Student: How does a binder cover a greasy patch bordered by charges while satisfying the backbone hydrogen bonds of an exposed strand? That is the problem at this site on phosphoenolpyruvate synthase.

The target is: MLGFRGASRYASPQFRDCFELECIAMRRVRDEIGLTNVEVMIPFVRTVAEAEAVIEVLAQNGLARGNNGLRLIMMCEIPSNALLADQFLQLFDGFSIGSNDLTQLTLGLDRDSALVAAAFDERNPAVKTLLSMAISACTRLGKYVGICGQGPSDHPDLAEWLMDQGIGSISLNPDTVVATWQRLGSARAK

The starting minibinder is: MRVERNPDGSLTVHEDDMVMRVFIDGDSFVFVARREDIHDPDFLVNAVLVIREFYGDEFDDERIHVELGGIDPDDPDTRVLEIIAHRKNQ

A model of the two together, with the target as the first chain:
Amino acid sequence: MLGFRGASRYASPQFRDCFELECIAMRRVRDEIGLTNVEVMIPFVRTVAEAEAVIEVLAQNGLARGNNGLRLIMMCEIPSNALLADQFLQLFDGFSIGSNDLTQLTLGLDRDSALVAAAFDERNPAVKTLLSMAISACTRLGKYVGICGQGPSDHPDLAEWLMDQGIGSISLNPDTVVATWQRLGSARAK
Amino acid sequence: MRVERNPDGSLTVHEDDMVMRVFIDGDSFVFVARREDIHDPDFLVNAVLVIREFYGDEFDDERIHVELGGIDPDDPDTRVLEIIAHRKNQ
């Protein structure tokens, strides 16, 4: 359901009251309880204009960037996010890369279709180009970039490549940690 | 807080009247709960405590990213809270 995901729901009348209650909860957790390490992540932001609208809605609900150290993180999961990364990063404090959705959207794949599932490959050169653009933008601007999803866990060579691009950290499942660390250590020795 | 481990590896967590089911999908913690529970600020606190208490050996809680406004597309009365935490780098 691509059309009604993530950021578009924040302004929707159908979810407006729920979103406002979530913002109140987030503010209480951060400002009253003091868990300021809890930060807001905004998924599936299609355009810079949509990003601007979301930032305004968050500010109206007391979640402006910088309030009690609040950072706003955008998921980089749509090709436009990488292509216009510098513009998005004027509005956000960093990217969390959603590698599964980025791959799906870049390659035009529907994960629910068995006819094309075998073509899903997060190491595709087009996907890597977008990953490099997103990571480079974040590192140039001194902003956070991380990755979420199973891509690096499923493909240690992808994880190695991401580290070479300057990604801040890679979360790996326990089954692949040793193999990935061994590959990263060997590459750096060269 | 009372925790049951389900056969599929997920957790069912009880705290007072609040119930959540917790799944790990890579580095994402997916918390599934009823609409009324997820809007309680204590829900988010309890979600962070689950990560810290039961997954603190695997994940850092130094930076936690919370996706707001999640719903289950197949069940509008169920809400999904997705929290990204980083695995410890060691």
């Amino acid at each position: 359901m691509l059309g009604f995901r993530g950021a578009s729901r924040y302004a929707s009348p159908q979810f407006r009251d729920c979103f406002e209650l979530e913002c109140i909860a987030m503010r209480r957790v951060r400002d009253e309880i003091g868990l300021t390490n809890v930060e807001v992540m905004i998924p599936f932001v299609r355009t810079v204009a949509e990003a601007e609208a979301v930032i305004e809605v968050l500010a109206q609900n007391g979640l402006a960037r910088g309030n009690n150290g609040l950072r706003l993180i955008m998921m980089c999961e749509i090709p436009s996010n990488a292509l216009l990364a510098d513009q998005f990063l004027q509005l956000f404090d960093g990217f969390s890369i959603g590698s599964n959705d980025l791959t799906q959207l870049t390659l035009g794949l529907d994960r629910d279709s068995a006819l094309v599932a075998a073509a899903f490959d997060e190491r595709n050169p087009a996907v890597k180009t977008l990953l490099s653009m997103a990571i480079s933008a974040c590192t140039r601007l001194g902003k956070y970039v991380g990755i979420c999803g199973q891509g690096p866990s499923d493909h240690p060579d992808l994880a190695e490549w991401l580290m070479d691009q300057g990604i801040g950290s890679i979360s790996l499942n326990p089954d692949t940690v040793v193999a990935t660390w061994q590959r990263l250590g060997s590459a750096r020795a060269k | 807080m009372r925790v049951e481990r389900n056969p599929d590896g997920s957790l069912t967590v009880h705290e007072d009247d609040m119930v959540m089911r917790v799944f790990i999908d890579g580095d994402s913690f997916v918390f599934v709960a009823r609409r009324e529970d997820i809007h309680d600020p204590d829900f988010l606190v309890n979600a962070v405590l689950v990560i810290r208490e039961f997954y603190g050996d695997e994940f850092d809680d130094e930076r936690i990213h919370v996706e707001l406004g999640g719903i289950d597309p197949d069940d509008p009365d169920t809400r999904v809270l997705e929290i990204i935490a980083h695995r410890k780098n060691q």

Tutor: The binder pairs its fifth strand with the target's strand and lays a helix alongside. All structures and outcomes here are computed rather than measured, with binding judged by how a prediction model scores each interface.

Student: Take V66W+L68W+G69K. Binder V66 pairs with target E39 and M41 and touches M26, L68 meets target F19 and V40, and G69's backbone bonds to target R9 and E22. What happens?

Tutor: The predicted effect is strongly negative. No reliable binding arrangement emerges. The larger side chains may crowd this strand and loop, though none can be blamed individually.

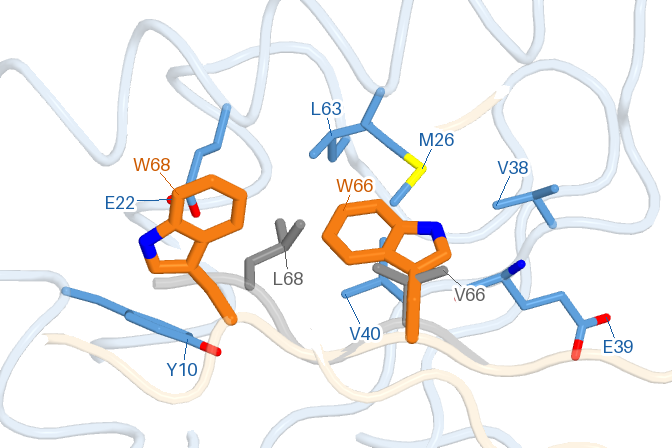
V66W+L68W laid onto the earlier pose near target Y10, M26 and V40, with old side chains gray, new ones orange and target residues blue. Here and below, any dashes link polar atoms that lie close in one sampled model; the text follows the consensus of the predictions, so the two can differ.

Student: What about I64V+G70M+Q90R? Strand residue I64 pairs with target N37 and E39, while loop residues G70 and Q90 graze target R9 and W181, respectively.

Tutor: The calculation disfavors it. The binder shifts, V64 loses the bond to target N37, and M70 and R90 find no firm partners. Poorer strand pairing may contribute.

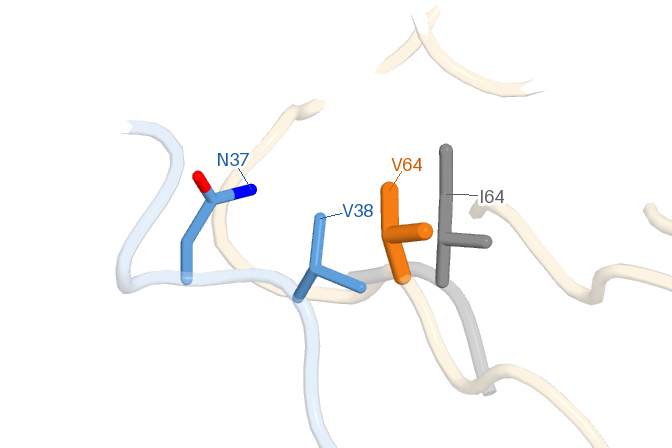
I64V beside target N37 and V38.

Student: And L44N+R63T+Q90R? Helix residue L44 rests on target M26 and V29, and strand residue R63 on target E39, R71 and Y144.

Tutor: It is far inferior by the score, and the binder cannot be placed with confidence. Polar asparagine plausibly suits that greasy patch poorly, but the replacements are not separated.

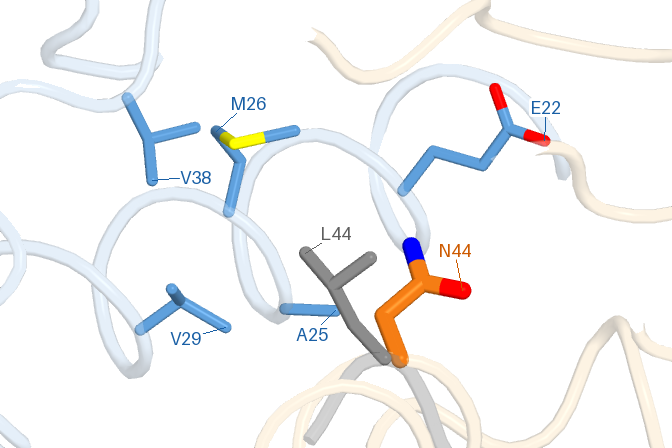
L44N near target A25, M26 and V29.

Student: How does E67M+I71E+Q90L fare? Strand residue E67 lies against target M41 and P43, loop residue I71 meets target F15, and Q90 brushes target W181.

Tutor: It is predicted to improve binding and replaces the start as the incumbent, on which new designs build. M67 adds target M75, E71 forms a salt bridge with target R5, and L90 has no lasting partner. Methionine probably spares the cost of burying a charge among nonpolar groups, though its share is unknown.

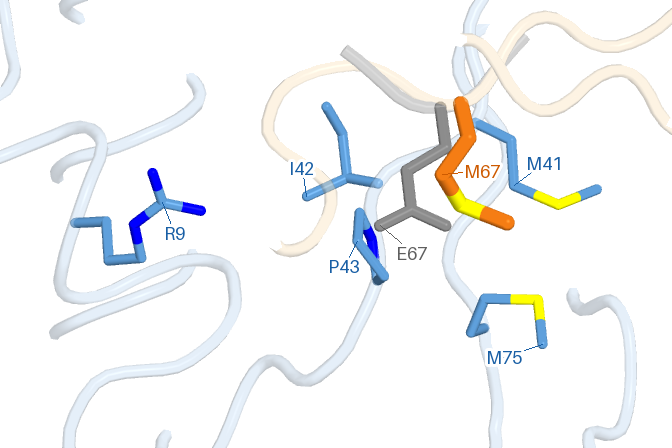
E67M near target M41, P43 and M75.

Student: Consider D25E+M67H. Binder D25, on the third strand, grazes target Q150, and M67 has those nonpolar neighbours.

Tutor: The predicted effect is negative. E25 loses touch, and H67 keeps only target M41. A rigid, polar ring may fit less well than flexible methionine.

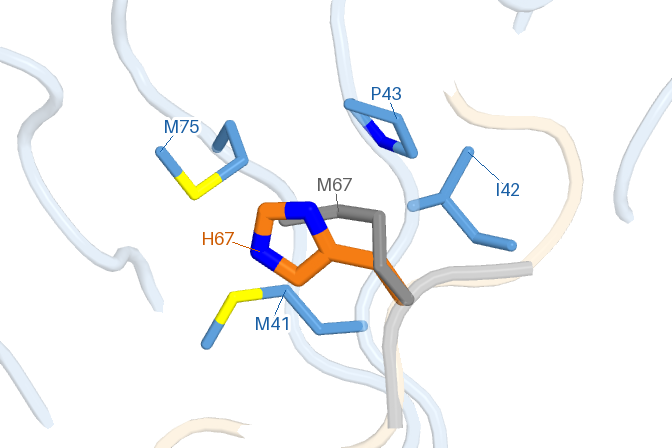
M67H near target M41, P43 and M75.

Student: What of H65Q alone? This strand histidine hydrogen-bonds to target E39 and lies against target M41, I73 and Y144.

Tutor: The calculation favors it, making it the incumbent. Q65 keeps those neighbours and hydrogen-bonds to target Y144. Its flexible amide may adapt better to this partly polar surface.

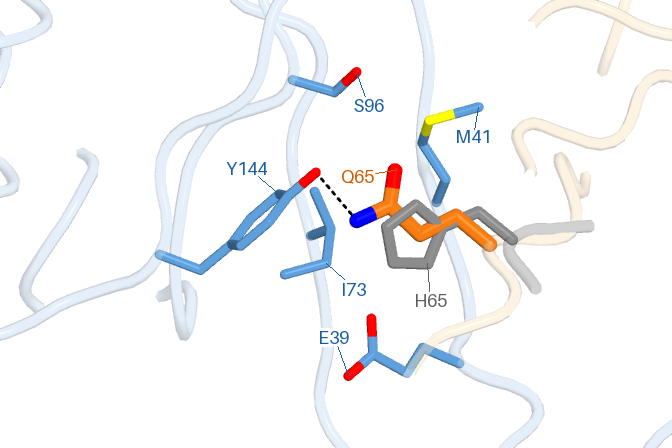
H65Q among target E39, M41, I73 and Y144.

Student: And V45I, where the binder's helix touches target V29 and I33?

Tutor: The predicted effect is neutral, so valine stays. I45 meets target A25, R28 and V29, apparently trading one contact patch for a comparable one.

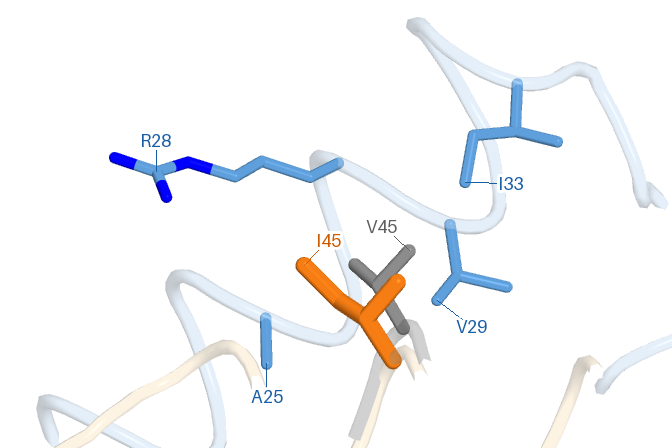
V45I near target A25, R28, V29 and I33, with the old binder laid onto the new pose.

Student: What about M67A+R87Y? M67 touches target M41, P43 and M75, while R87, on the sixth strand, has no consistent partner in the incumbent.

Tutor: This design is inferior by the score. A67 retains only target P43, Y87 skims target S169 and I170, and binder H86 loses its bonds to target Y144 and S169, gaining one to S171. Either replacement could be responsible.

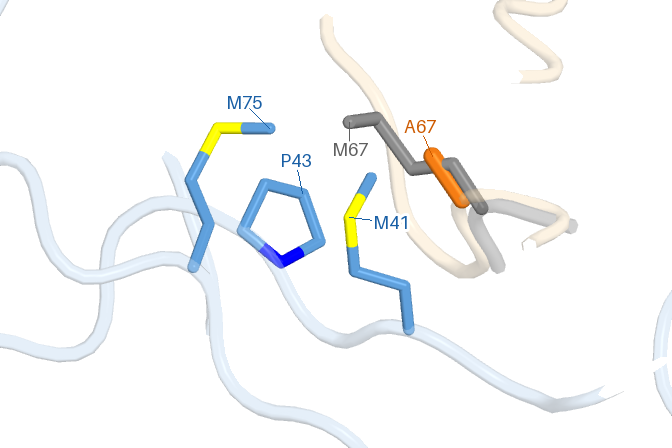
M67A near target M41, P43 and M75.

Student: L90Q restores the original terminal residue. The leucine holds no stable contact, so what follows?

Tutor: It is predicted to impair binding, so leucine stays. The binder shifts, yet Q90 is equally unengaged. The contacts don't explain this preference.

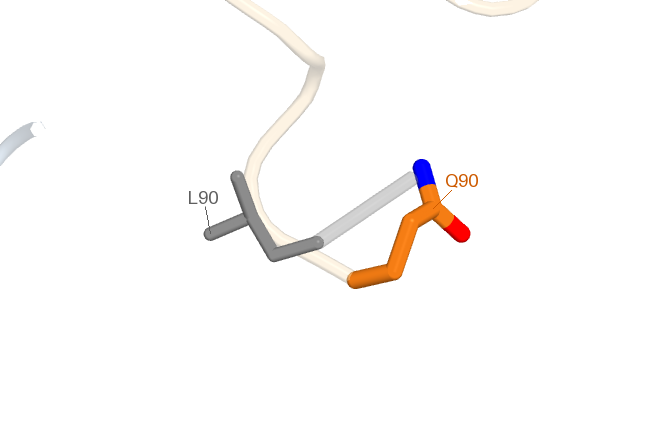
L90Q with the old binder laid onto the new pose and no target residue nearby.

Student: And R5H, on the binder's first strand, where arginine has no regular target partner?

Tutor: The score is essentially unchanged, and the incumbent stands. Histidine finds no partner either, which may be why.

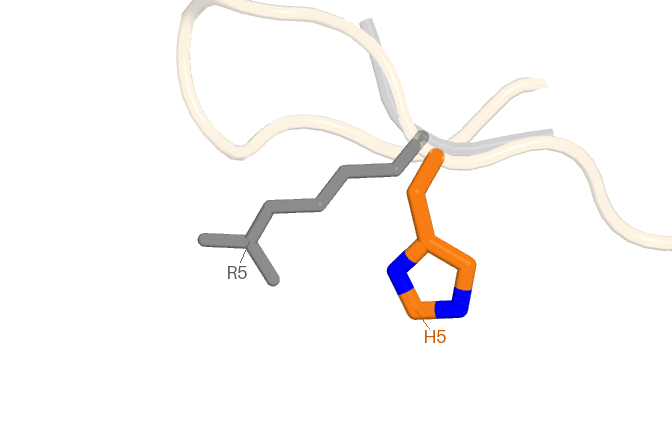
R5H with the old binder laid onto the new pose and no target residue within range.

Student: Take L44F+R63E+N89R. L44 now touches target V29. R63 meets target Y144 and forms a salt bridge with target E39, close to the positive target R71. Loop residue N89 is unengaged.

Tutor: It is disfavored by the calculation. F44 adds target A25 and M26, R89 stays free, and E63 puts a negative charge beside target E39. Repulsion there may contribute, as may the bulkier ring.

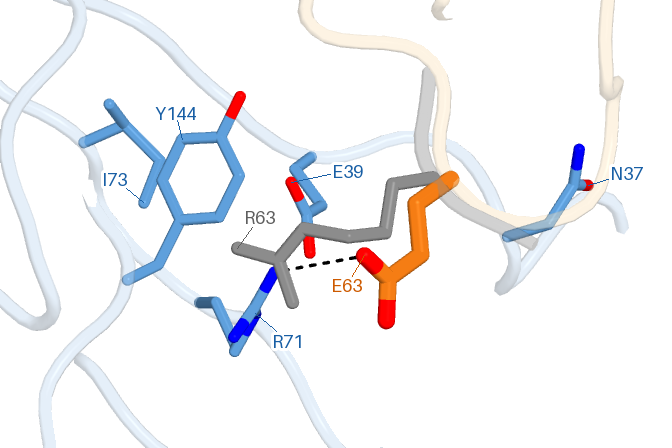
R63E near target E39, R71 and Y144.

Student: What about F54M+R63L? It replaces that same bridging arginine, plus a helix phenylalanine without a persistent target contact.

Tutor: Predicted binding is greatly impaired. L63 touches target E39 but loses the salt bridge and target Y144, while M54 remains unengaged. Leucine may suit these charged surroundings badly, although M54 could also disturb the binder's own packing.

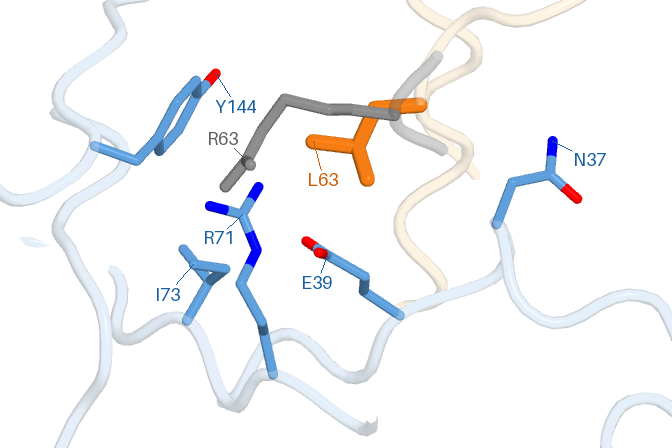
R63L near target E39, R71 and Y144.

Student: And M67F+G70L? M67 occupies its nonpolar patch, and G70's backbone bonds to target R9.

Tutor: The calculation has no real preference, so neither is kept. F67 preserves contact with target M41, P43 and M75, while L70 loses the bond and only brushes target R9 and P43. The patch seems to accept another large hydrophobic residue.

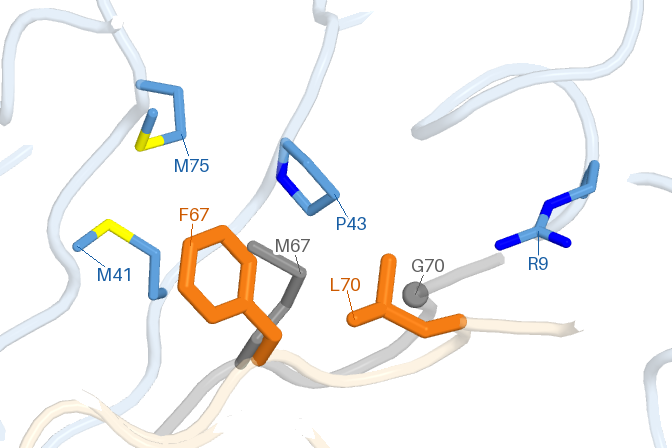
M67F+G70L near target R9, M41, P43 and M75.

Student: How about D61E+R63E? Loop residue D61 has a backbone hydrogen bond with target N37, and R63 bridges to target E39.

Tutor: It scores about level with the incumbent, which stays. E61 disengages, and E63, though close to target E39, forms a salt bridge with target R71. That attraction, absent from the earlier R63E design, may offset the repulsion.

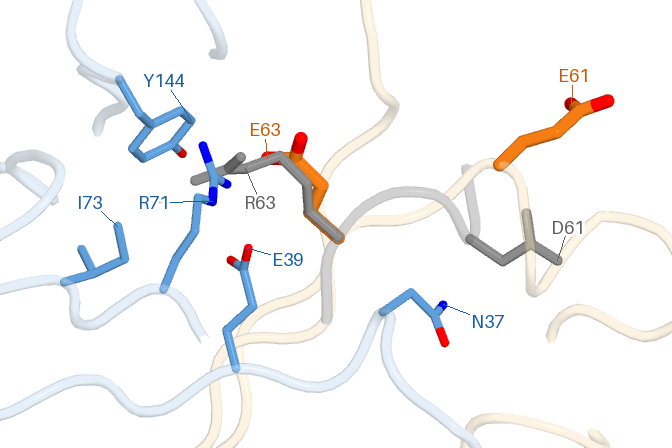
D61E+R63E near target N37, E39 and R71.

Student: What does E62Y+G70V do? Strand residue E62 grazes target N37, and G70 has its bond to target R9.

Tutor: The predicted effect is positive, and this becomes the incumbent. Y62 makes a backbone hydrogen bond with target N37, and V70 lightly touches target R9 and P43. Binder L44 and L49 gain target M26 and I33, respectively. Better seating of the helix may help, but neither replacement can be credited alone.

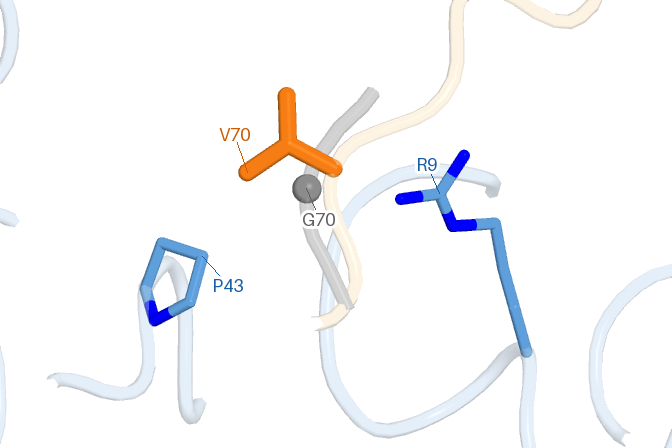
G70V beside target R9 and P43.

Student: And R2N+D60E? R2, on the first strand, has no stable partner, and loop residue D60 skims target N37.

Tutor: Predicted binding hardly changes, so neither is adopted. N2 stays free and E60 still skims target N37, suggesting that both positions are peripheral.

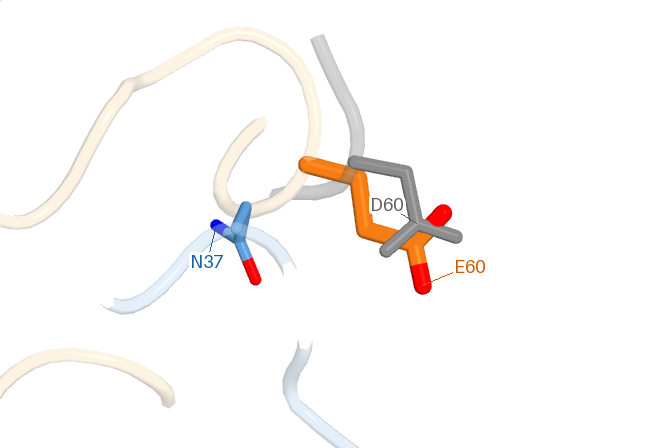
D60E beside target N37.

Student: What about L11V+L49I+V50L? Strand residue L11 and helix residue V50 touch target W181, and L49 touches target I33.

Tutor: The predicted effect is neutral, leaving the incumbent in place. V11 moves to target V178, I49 keeps target I33, and L50 adds a backbone hydrogen bond with target W181. These similar nonpolar side chains seem to offer equivalent packing.

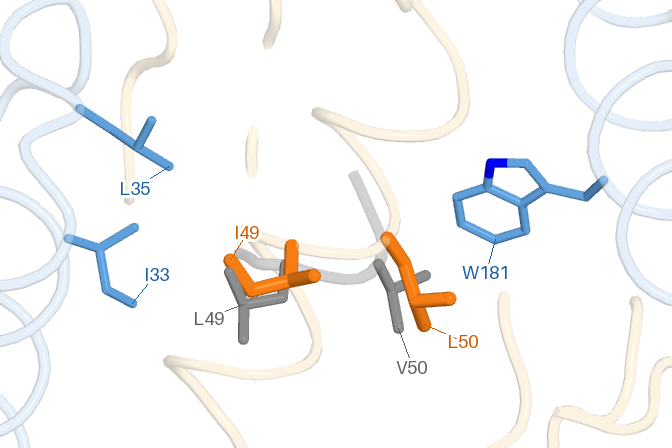
L49I+V50L near target I33, L35 and W181.

Student: Which design is best overall?

Tutor: The one carrying E62Y+H65Q+M67 in place of E67, together with G70V+I71E+Q90L, is far superior to the start by the score.

Its sequence is: MRVERNPDGSLTVHEDDMVMRVFIDGDSFVFVARREDIHDPDFLVNAVLVIREFYGDEFDDYRIQVMLGVEDPDDPDTRVLEIIAHRKNL

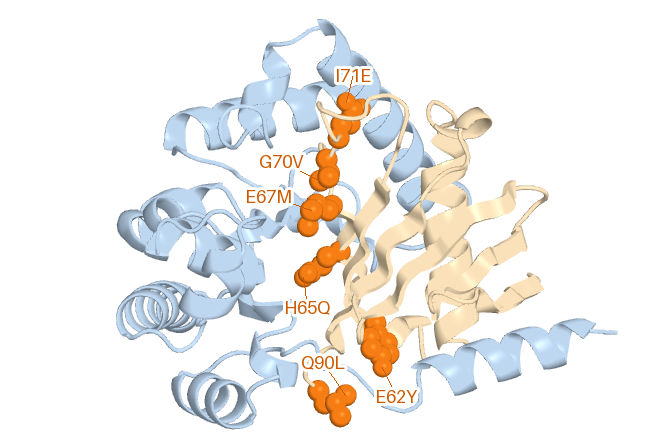
The final complex, with the target pale blue, the binder pale orange and side chains that differ from the start as orange spheres.

Student: So what does this target want from a binder?

Tutor: The predictions favor a strand, through binder positions 64 and 66, that pairs with the backbone of target N37, E39 and M41. Its side chains should match their neighbours: glutamine over histidine at 65, and a large hydrophobic residue at 67 against target M41, P43 and M75. Binder position 63 fares best with a charged residue that finds a salt bridge, to either target E39 or target R71.

Around that strand, the favored designs keep binder L44, V45 and L68 against the target helix bearing F19, M26 and V29. In the final model, binder L11, V50 and F54 also cover target W181. Y62 and V70 are favored as a pair, E71 only as part of a group, and L90 for no evident reason.

The predictions argue against combining bulky residues at binder positions 66, 68 and 69. Designs with asparagine at 44, an uncharged residue at 63, or a small or polar one at 67 are also disfavored, though each of those warnings comes from several replacements made together.